A glutamate on a helix of the target, a tRNA-specific adenosine deaminase from an unclassified Streptomyces, places a negative charge beside a largely nonpolar strand. The starting nanobody covers both helix and strand, using CDR2, CDR3 and part of its framework. All structures and binding outcomes here are predicted by computation, and none has been measured.

Target sequence: MTPTPDADACDRTDRMFLQVALSEAASAGARGDLAVGAVIVAGQDILAGGGNEAMTSGDPMAHAEVVALRNLTAAHPGRSLEDATMYTTFEPCPMCLGACLVYRLGRVVVGGTRLPGDRPWGGYDPAGFAAAVATTGPRLDVLTGPFADECRDLRQRSVDAGAVPILTIEE

Starting nanobody: QVQLQESGGGLVQAGGSLRLSCAASGSLSGINIMGWYRQAPGKQRELVAVIHGTKPNYADSVKGRFTISRDNAKNTVYLQMDSLRPEDTAVYYCNAMRTGRNTANYWGQGTQVTVSS

Computed backbone of the complex, before any changes:
Amino acid sequence: MTPTPDADACDRTDRMFLQVALSEAASAGARGDLAVGAVIVAGQDILAGGGNEAMTSGDPMAHAEVVALRNLTAAHPGRSLEDATMYTTFEPCPMCLGACLVYRLGRVVVGGTRLPGDRPWGGYDPAGFAAAVATTGPRLDVLTGPFADECRDLRQRSVDAGAVPILTIEE
Amino acid sequence: QVQLQESGGGLVQAGGSLRLSCAASGSLSGINIMGWYRQAPGKQRELVAVIHGTKPNYADSVKGRFTISRDNAKNTVYLQMDSLRPEDTAVYYCNAMRTGRNTANYWGQGTQVTVSS
């Protein structure tokens, strides 16, 4: 029995673009936002990207995934994304996964996943959520990519520097 | 508008080296990615190396052999290609991109690299 996905099935292109997403993450951290980054790719062309902007914009919804999707729509209106992959450096929250489903994105490759004790969204699991939707709705392949420790460490360094890992509105 | 001017391609023996240059000019505000793609005959264009800000990233097929660098004062990106192999034969294209607001993608005309065995 082979309990883990074949790391070689994550092709060399996936590794490359997840590293580009890490660079977007570093840029977000350098400006004072949470260091999470995303890029959207079709073929081998980067269509759009972005990093978390929640703290610098004051918009709690400005997660890297949403920012990248909005930038894509502005640059490529009406473009089908069923052949596209999003590379994100950290596990998409329920909002961000929902955004991927709305845009009919074909594939998400995730760098940093949450560790067992880090469950702000309860029993939410991105792959499980996508699978539940796919019973009658759009299909989205959610894959775990390489560099999980690097992605987590970069994000944590931004939290240590003052970024809020889940920006919310308090009373 | 961004204009990209490539140079440095040519014919080289396997095991040899070449250095590609790409000078960028025009409205460079917000350009945060510069890099190199390549396309061999009959194949899909593939990303070879990029530099995002100051951080380089490489395709696995060239890691350890190719080095991308950027001279911000000259707005020039370089690709140092060492230990060249026949499978590196391709047209190499410079690319510059703005990934944030006002997303834009710019391409050079390409420079041929031929690695003979």

Numbering is sequential along each chain rather than by an antibody scheme. Every substitution is in the binder and is made on the running best.

## Round 1: H52Y

His52, in CDR2, lies against target Ser23 and Glu24 and hydrogen bonds to the glutamate. Replacing it with tyrosine is predicted to stabilize the complex, and H52Y is carried forward. Tyr52 keeps the same contacts, while binder Thr99 loses a backbone hydrogen bond to target Asn71. The phenolic hydroxyl may be a better-placed donor for the carboxylate.

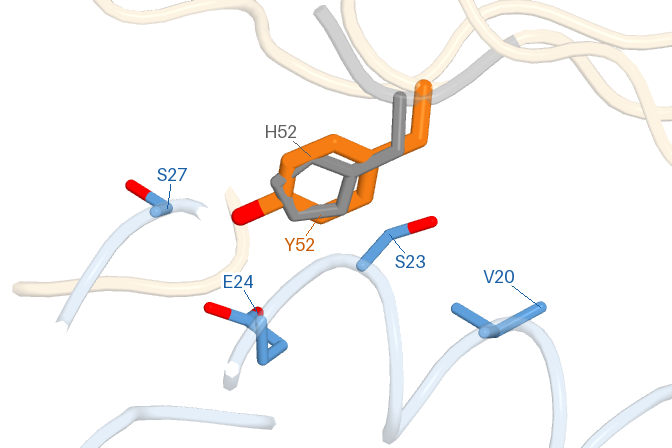
H52Y beside target Ser23 and Glu24, with the old side chain gray, the new one orange and target residues blue. Each close-up shows one of several predicted models, with close polar atoms joined by dashes; a bond that most other predictions lack is treated as absent in the text.

## Round 2: L28I, M34L, T99S

Leu28 and Met34 in CDR1 make no consistent target contact, whereas Thr99 in CDR3 hydrogen bonds to target Glu24 and pairs backbone to backbone with Gly49. Predicted binding is essentially unchanged, so the running best stands. Ser99 preserves both bonds, suggesting that threonine's methyl group is dispensable.

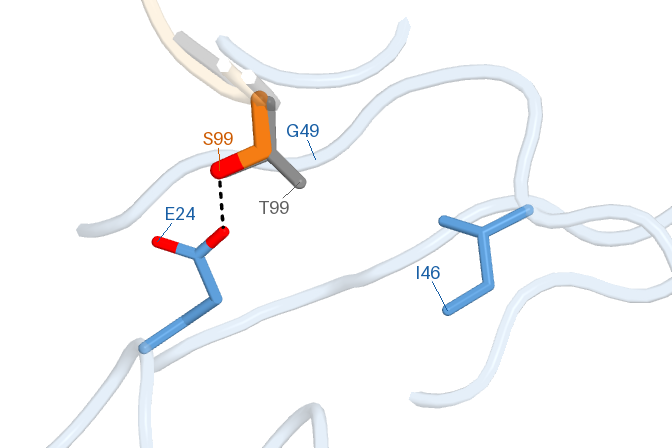
T99S near target Glu24, Ile46 and Gly49.

## Round 3: N32Q, Y52K, G100S

Asn32 in CDR1 grazes target Glu24, the partner of binder Tyr52, and Gly100 in CDR3 skims target Gly49 and Asn71. Together the substitutions are expected to hurt badly. The variant cannot be placed reliably on the target, so the cause is unclear, although lysine might have seemed a natural match for glutamate.

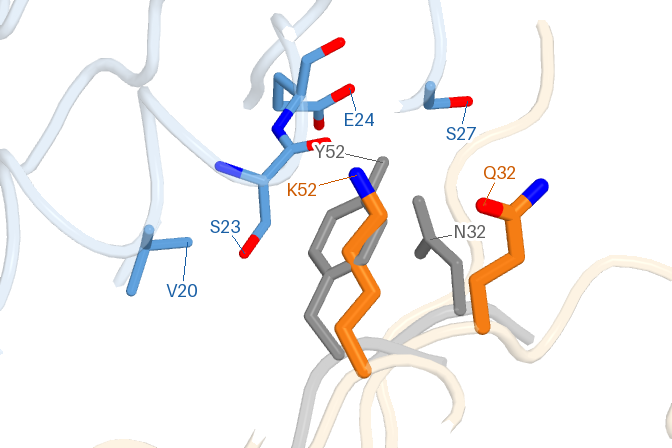
Y52K and N32Q laid onto the earlier design's pose, near target Ser23 and Glu24.

## Round 4: T99R

Arginine replaces the small Thr99, which links target Glu24 on the helix with Gly49 on the strand. Predicted binding is sharply reduced. Arg99 forms a salt bridge with Glu24 but gives up both packing and backbone pairing with Gly49. The long side chain probably keeps the loop from settling against the strand.

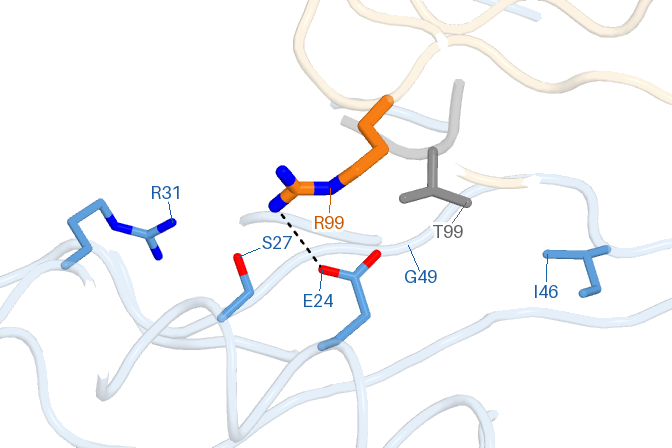
T99R with target Glu24, Ser27 and Gly49.

## Round 5: Y58D, T103Y, N105H

Tyr58 in CDR2 brushes target Met16. In CDR3, Thr103 rests on target Ala48 and Ala75, and Asn105 hydrogen bonds to the backbone of target Ile46. The combination is predicted to destabilize the complex severely. No dependable binding mode emerges, leaving no contacts to explain the loss.

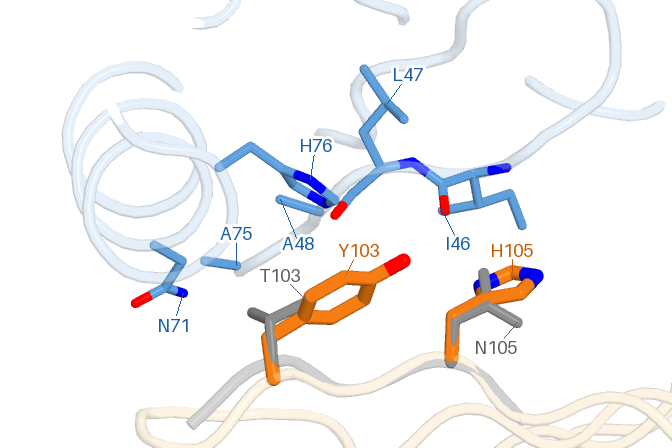
T103Y and N105H laid onto the earlier design's pose, near target Ile46, Ala48 and Ala75.

## Round 6: M97F

Met97 in CDR3 sits on the hydrophobic target residues Ile46 and Leu47. Phenylalanine here is expected to hurt. Phe97 also reaches target Ala48, but binder Thr103 loses that contact, and binder Thr99 and Asn105 lose their hydrogen bonds to the strand's backbone. The rigid ring may push its neighbors out of position.

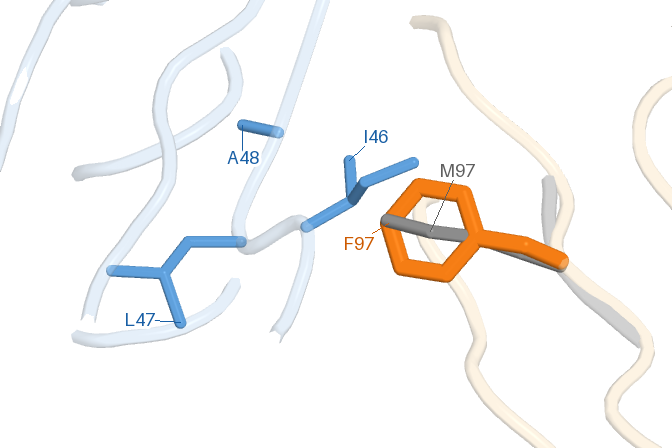
M97F against target Ile46, Leu47 and Ala48.

## Round 7: Y58F, T99S, R101S

In the running best, Tyr58 and the CDR3 residue Arg101 only graze target Met16 and Asn71, respectively, while Thr99 holds target Glu24 and Gly49. With all three replaced, predicted binding is reduced. Ser99 retains both hydrogen bonds but no longer packs against Gly49. Serine was tolerated in round 2, so the other substitutions may contribute, though their contacts do not show how.

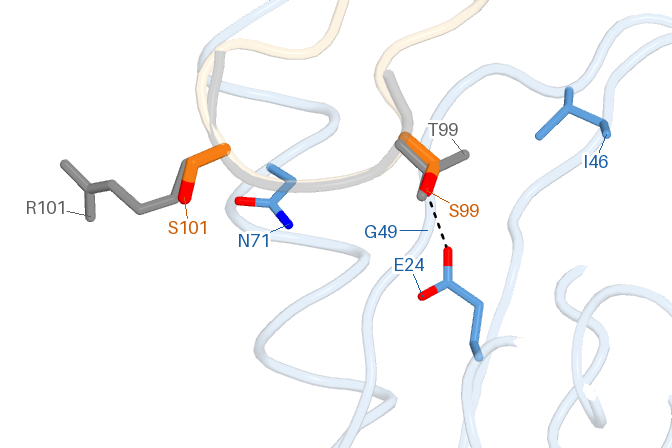
T99S and R101S with target Glu24, Gly49 and Asn71.

## Round 8: I31M, M97F, T99S

Ile31 in CDR1 has no persistent target contact, Met97 covers target Ile46 and Leu47, and Thr99 engages target Glu24 and Gly49. Predicted binding is improved, and all three substitutions join H52Y in the running best.

Phe97 covers the same hydrophobic pair, and binder Ile33 now meets target Ile46. Ser99 keeps the Glu24 bond and lies against Gly49 without backbone pairing, while binder Thr103 and Asn105 release the strand. Since M97F alone was unfavorable, the smaller serine may make room for the ring, but a contribution from Met31 cannot be excluded.

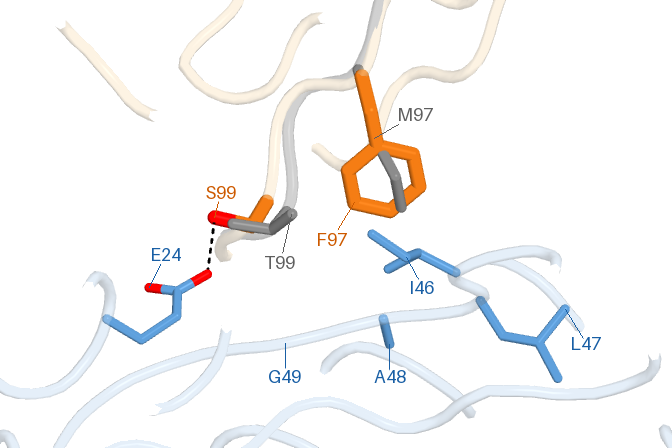
T99S and M97F with target Glu24 and the strand from Ile46 to Gly49.

## Round 9: Y52H, Y58S, G100W

Tyr52 contacts target Ser23 and Glu24, Tyr58 lightly touches target Met16, and Gly100 skims target Gly49 and Asn71. This set is predicted to destabilize the complex greatly. Trp100 nonetheless hydrogen bonds to target Glu24 and spreads over Ile46, Ala48, Gly49 and Asn71, and His52 bonds to both target Ser23 and Glu24. Binder Ile33 loses target Ile46, hinting that the indole's contacts come at the expense of the existing fit.

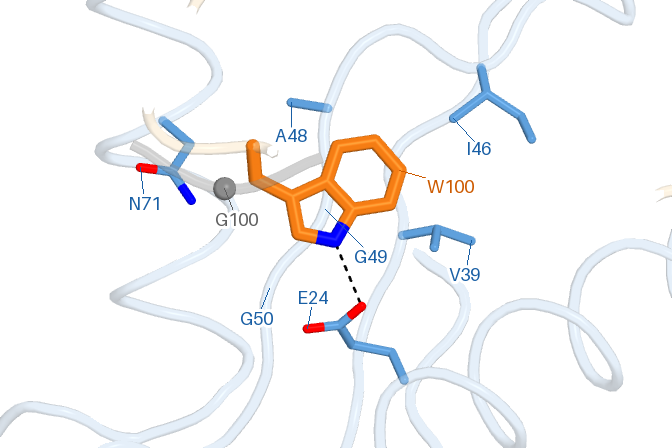
G100W among target Glu24, Ile46, Ala48, Gly49 and Asn71.

## Round 10: R101A

In the current running best, Arg101 forms a salt bridge with target Glu53. Trimming it to alanine leaves predicted binding about the same, and arginine stays. Ala101 merely brushes target Asn71. The lost bridge probably adds little, as is common for ion pairs exposed to water.

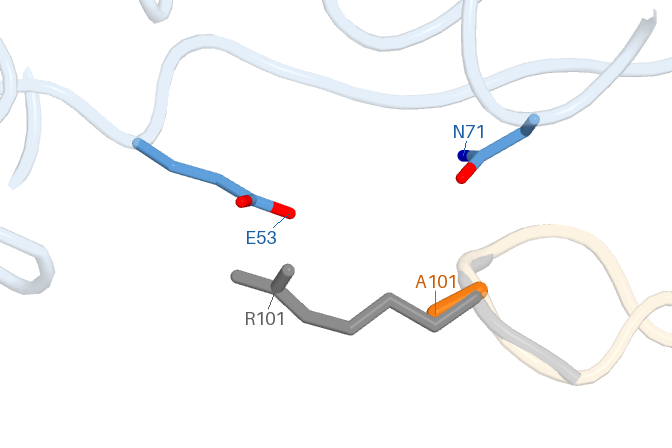
R101A with target Glu53 and Asn71.

## Round 11: Y52W

Tryptophan replaces Tyr52, which rests on target Ser23 and hydrogen bonds to Glu24. The substitution is expected to hurt considerably. Trp52 lies against both residues but makes no hydrogen bond, and a new salt bridge from binder Asp60 to target Arg12 does not compensate. A well-placed polar group seems to matter more here than ring area.

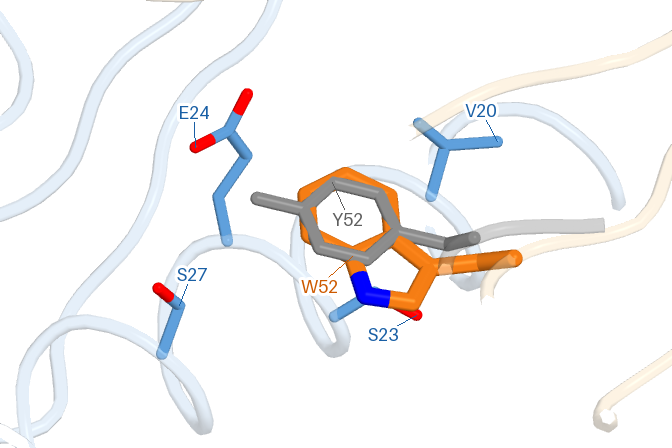
Y52W beside target Ser23 and Glu24.

## Round 12: K55Q, Y58F, G100T

All three original residues touch the target only lightly: Lys55 of CDR2 at Gln19, Ser23 and Glu150, Tyr58 at Met16, and Gly100 at Gly49 and Asn71. Predicted binding is greatly reduced. The replacements remain peripheral, and Ser99 even gains backbone pairing with target Gly49, so the contacts do not explain the result. The loop may need glycine's conformational freedom.

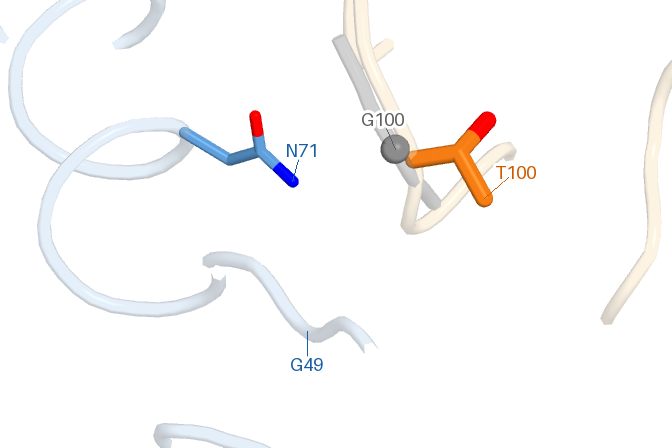
G100T near target Gly49 and Asn71.

## Round 13: S99R

Ser99 hydrogen bonds to target Glu24 and nestles against Gly49. Arginine in its place is predicted to destabilize the complex strongly, and the variant finds no reliable pose. As in round 4, the side chain is probably too long for the space.

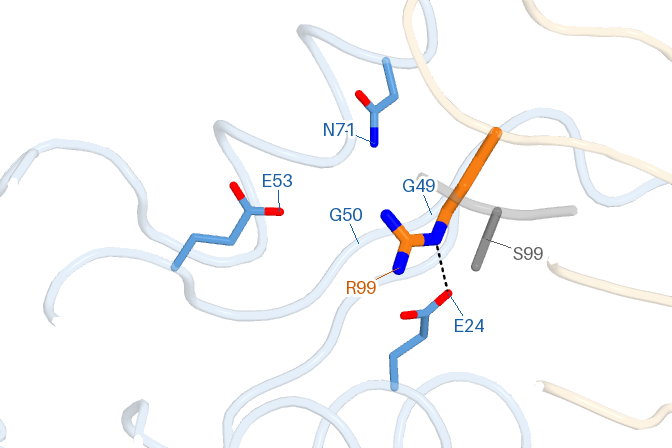
S99R with target Glu24, Gly49 and Asn71.

## Round 14: A59Y, G100Y, R101N

Ala59 in CDR2 grazes target Met16, Gly100 skims target Gly49 and Asn71, and Arg101 pairs with target Glu53. A large reduction in predicted binding follows. Tyr59 packs against and hydrogen bonds to target Arg12, but Tyr100 and Asn101 make no lasting target contact. Because the Glu53 bridge appeared dispensable in round 10, losing Gly100 is a plausible cause, though it is not isolated.

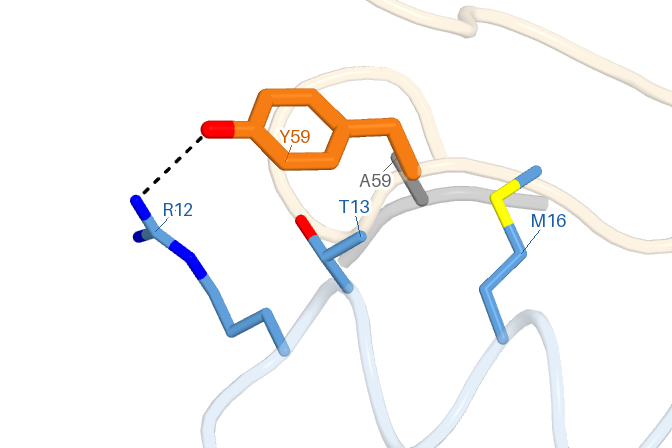
A59Y near target Arg12, Thr13 and Met16.

## Round 15: Y52T

Threonine removes the ring that Tyr52 lays against target Ser23 and Glu24. Predicted binding is roughly unchanged, and the running best keeps tyrosine. Thr52 hydrogen bonds to Ser23, while binder Asn32 takes up Glu24. Binder Ile33 also meets target Val20, and binder Lys55 forms a salt bridge with target Glu150. These gains may offset the missing ring.

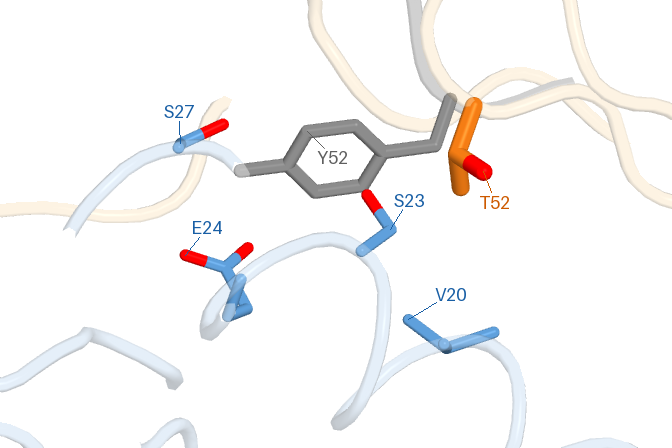
Y52T beside target Val20, Ser23 and Glu24.

## Round 16: Y52H, F97M, S99T

These substitutions restore the starting residues at Tyr52 and Ser99, both partners of target Glu24, and at Phe97, which covers target Ile46 and Leu47. The reversion is expected to hurt. The restored residues make much the same contacts, so the difference may lie in finer details of fit. Met31, the only remaining change, apparently cannot supply the whole gain alone.

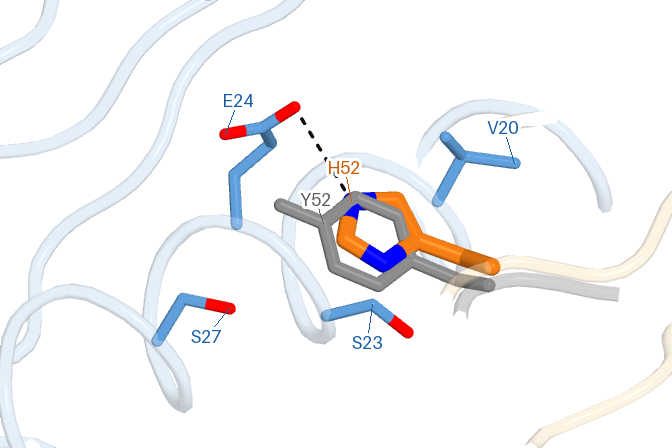
Y52H beside target Ser23 and Glu24.

## Round 17: S99Y

Ser99, between target Glu24 and Gly49, is exchanged for a larger hydroxyl-bearing residue. Predicted binding is steeply reduced. Tyr99 still bonds to Glu24 and extends over target Ala48 and Asn71, but binder Tyr37 loses its hydrogen bond to target Gln44, and binder Arg101 its salt bridge. The added bulk probably shifts the nanobody on the site.

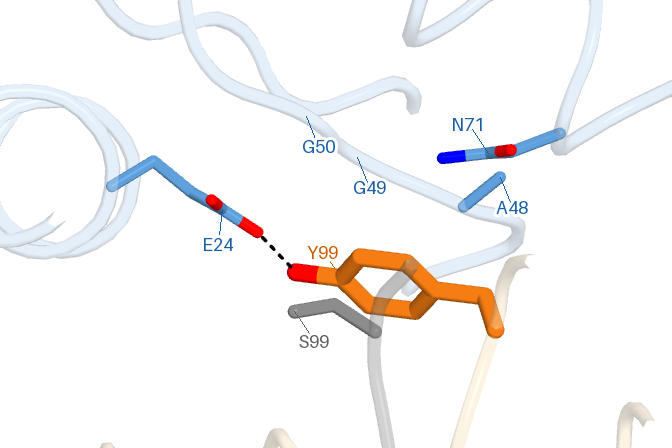
S99Y among target Glu24, Ala48, Gly49 and Asn71.

## The final design and what the target favors

The overall best is the round 8 design, carrying I31M, H52Y, M97F and T99S. Its predicted binding is greatly improved over the start, and its interface is modelled with confidence.

Final nanobody: QVQLQESGGGLVQAGGSLRLSCAASGSLSGMNIMGWYRQAPGKQRELVAVIYGTKPNYADSVKGRFTISRDNAKNTVYLQMDSLRPEDTAVYYCNAFRSGRNTANYWGQGTQVTVSS

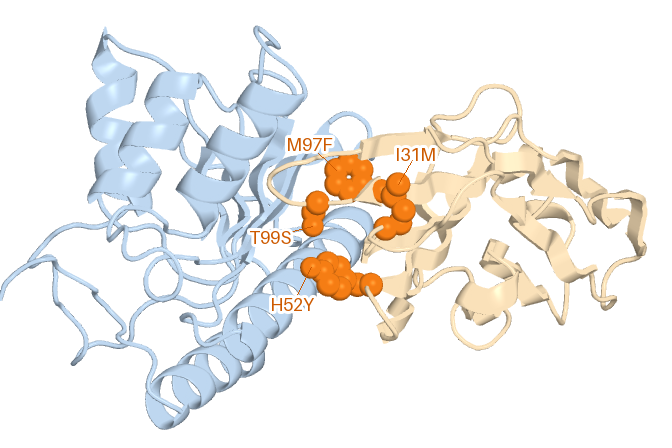
The whole final complex, with the target pale blue, the binder pale orange and side chains that differ from the start as orange spheres.

The predictions favor hydroxyl groups around target Glu24. Binder position 52 suits tyrosine, with threonine comparable, and position 99 suits a small serine or threonine that fits beside target Gly49. Position 97 supplies a hydrophobic cover for target Ile46 and Leu47, where phenylalanine is favored only in company with Ser99 and Met31.

The rest of the modelled interface rests largely on residues that were never varied. In the binder's framework, Tyr37 hydrogen bonds to the backbone of target Gln44, Leu47 covers target Met16 and Phe17, and Arg45 and Asp60 pair with target Asp45 and Arg15, respectively. Binder Ile33, Val50 and Asn57 add packing against target Ile46, Val20 and Gln19.

The predictions are indifferent to the binder's Arg101 salt bridge, and they disfavor arginine or tyrosine at position 99 and tryptophan at position 52. They also favor keeping Gly100, since every variant replacing it fares far worse, although always alongside other substitutions. Where CDR3 passes between target Glu24 and Gly49, small residues are expected to serve better than large ones that make more contacts.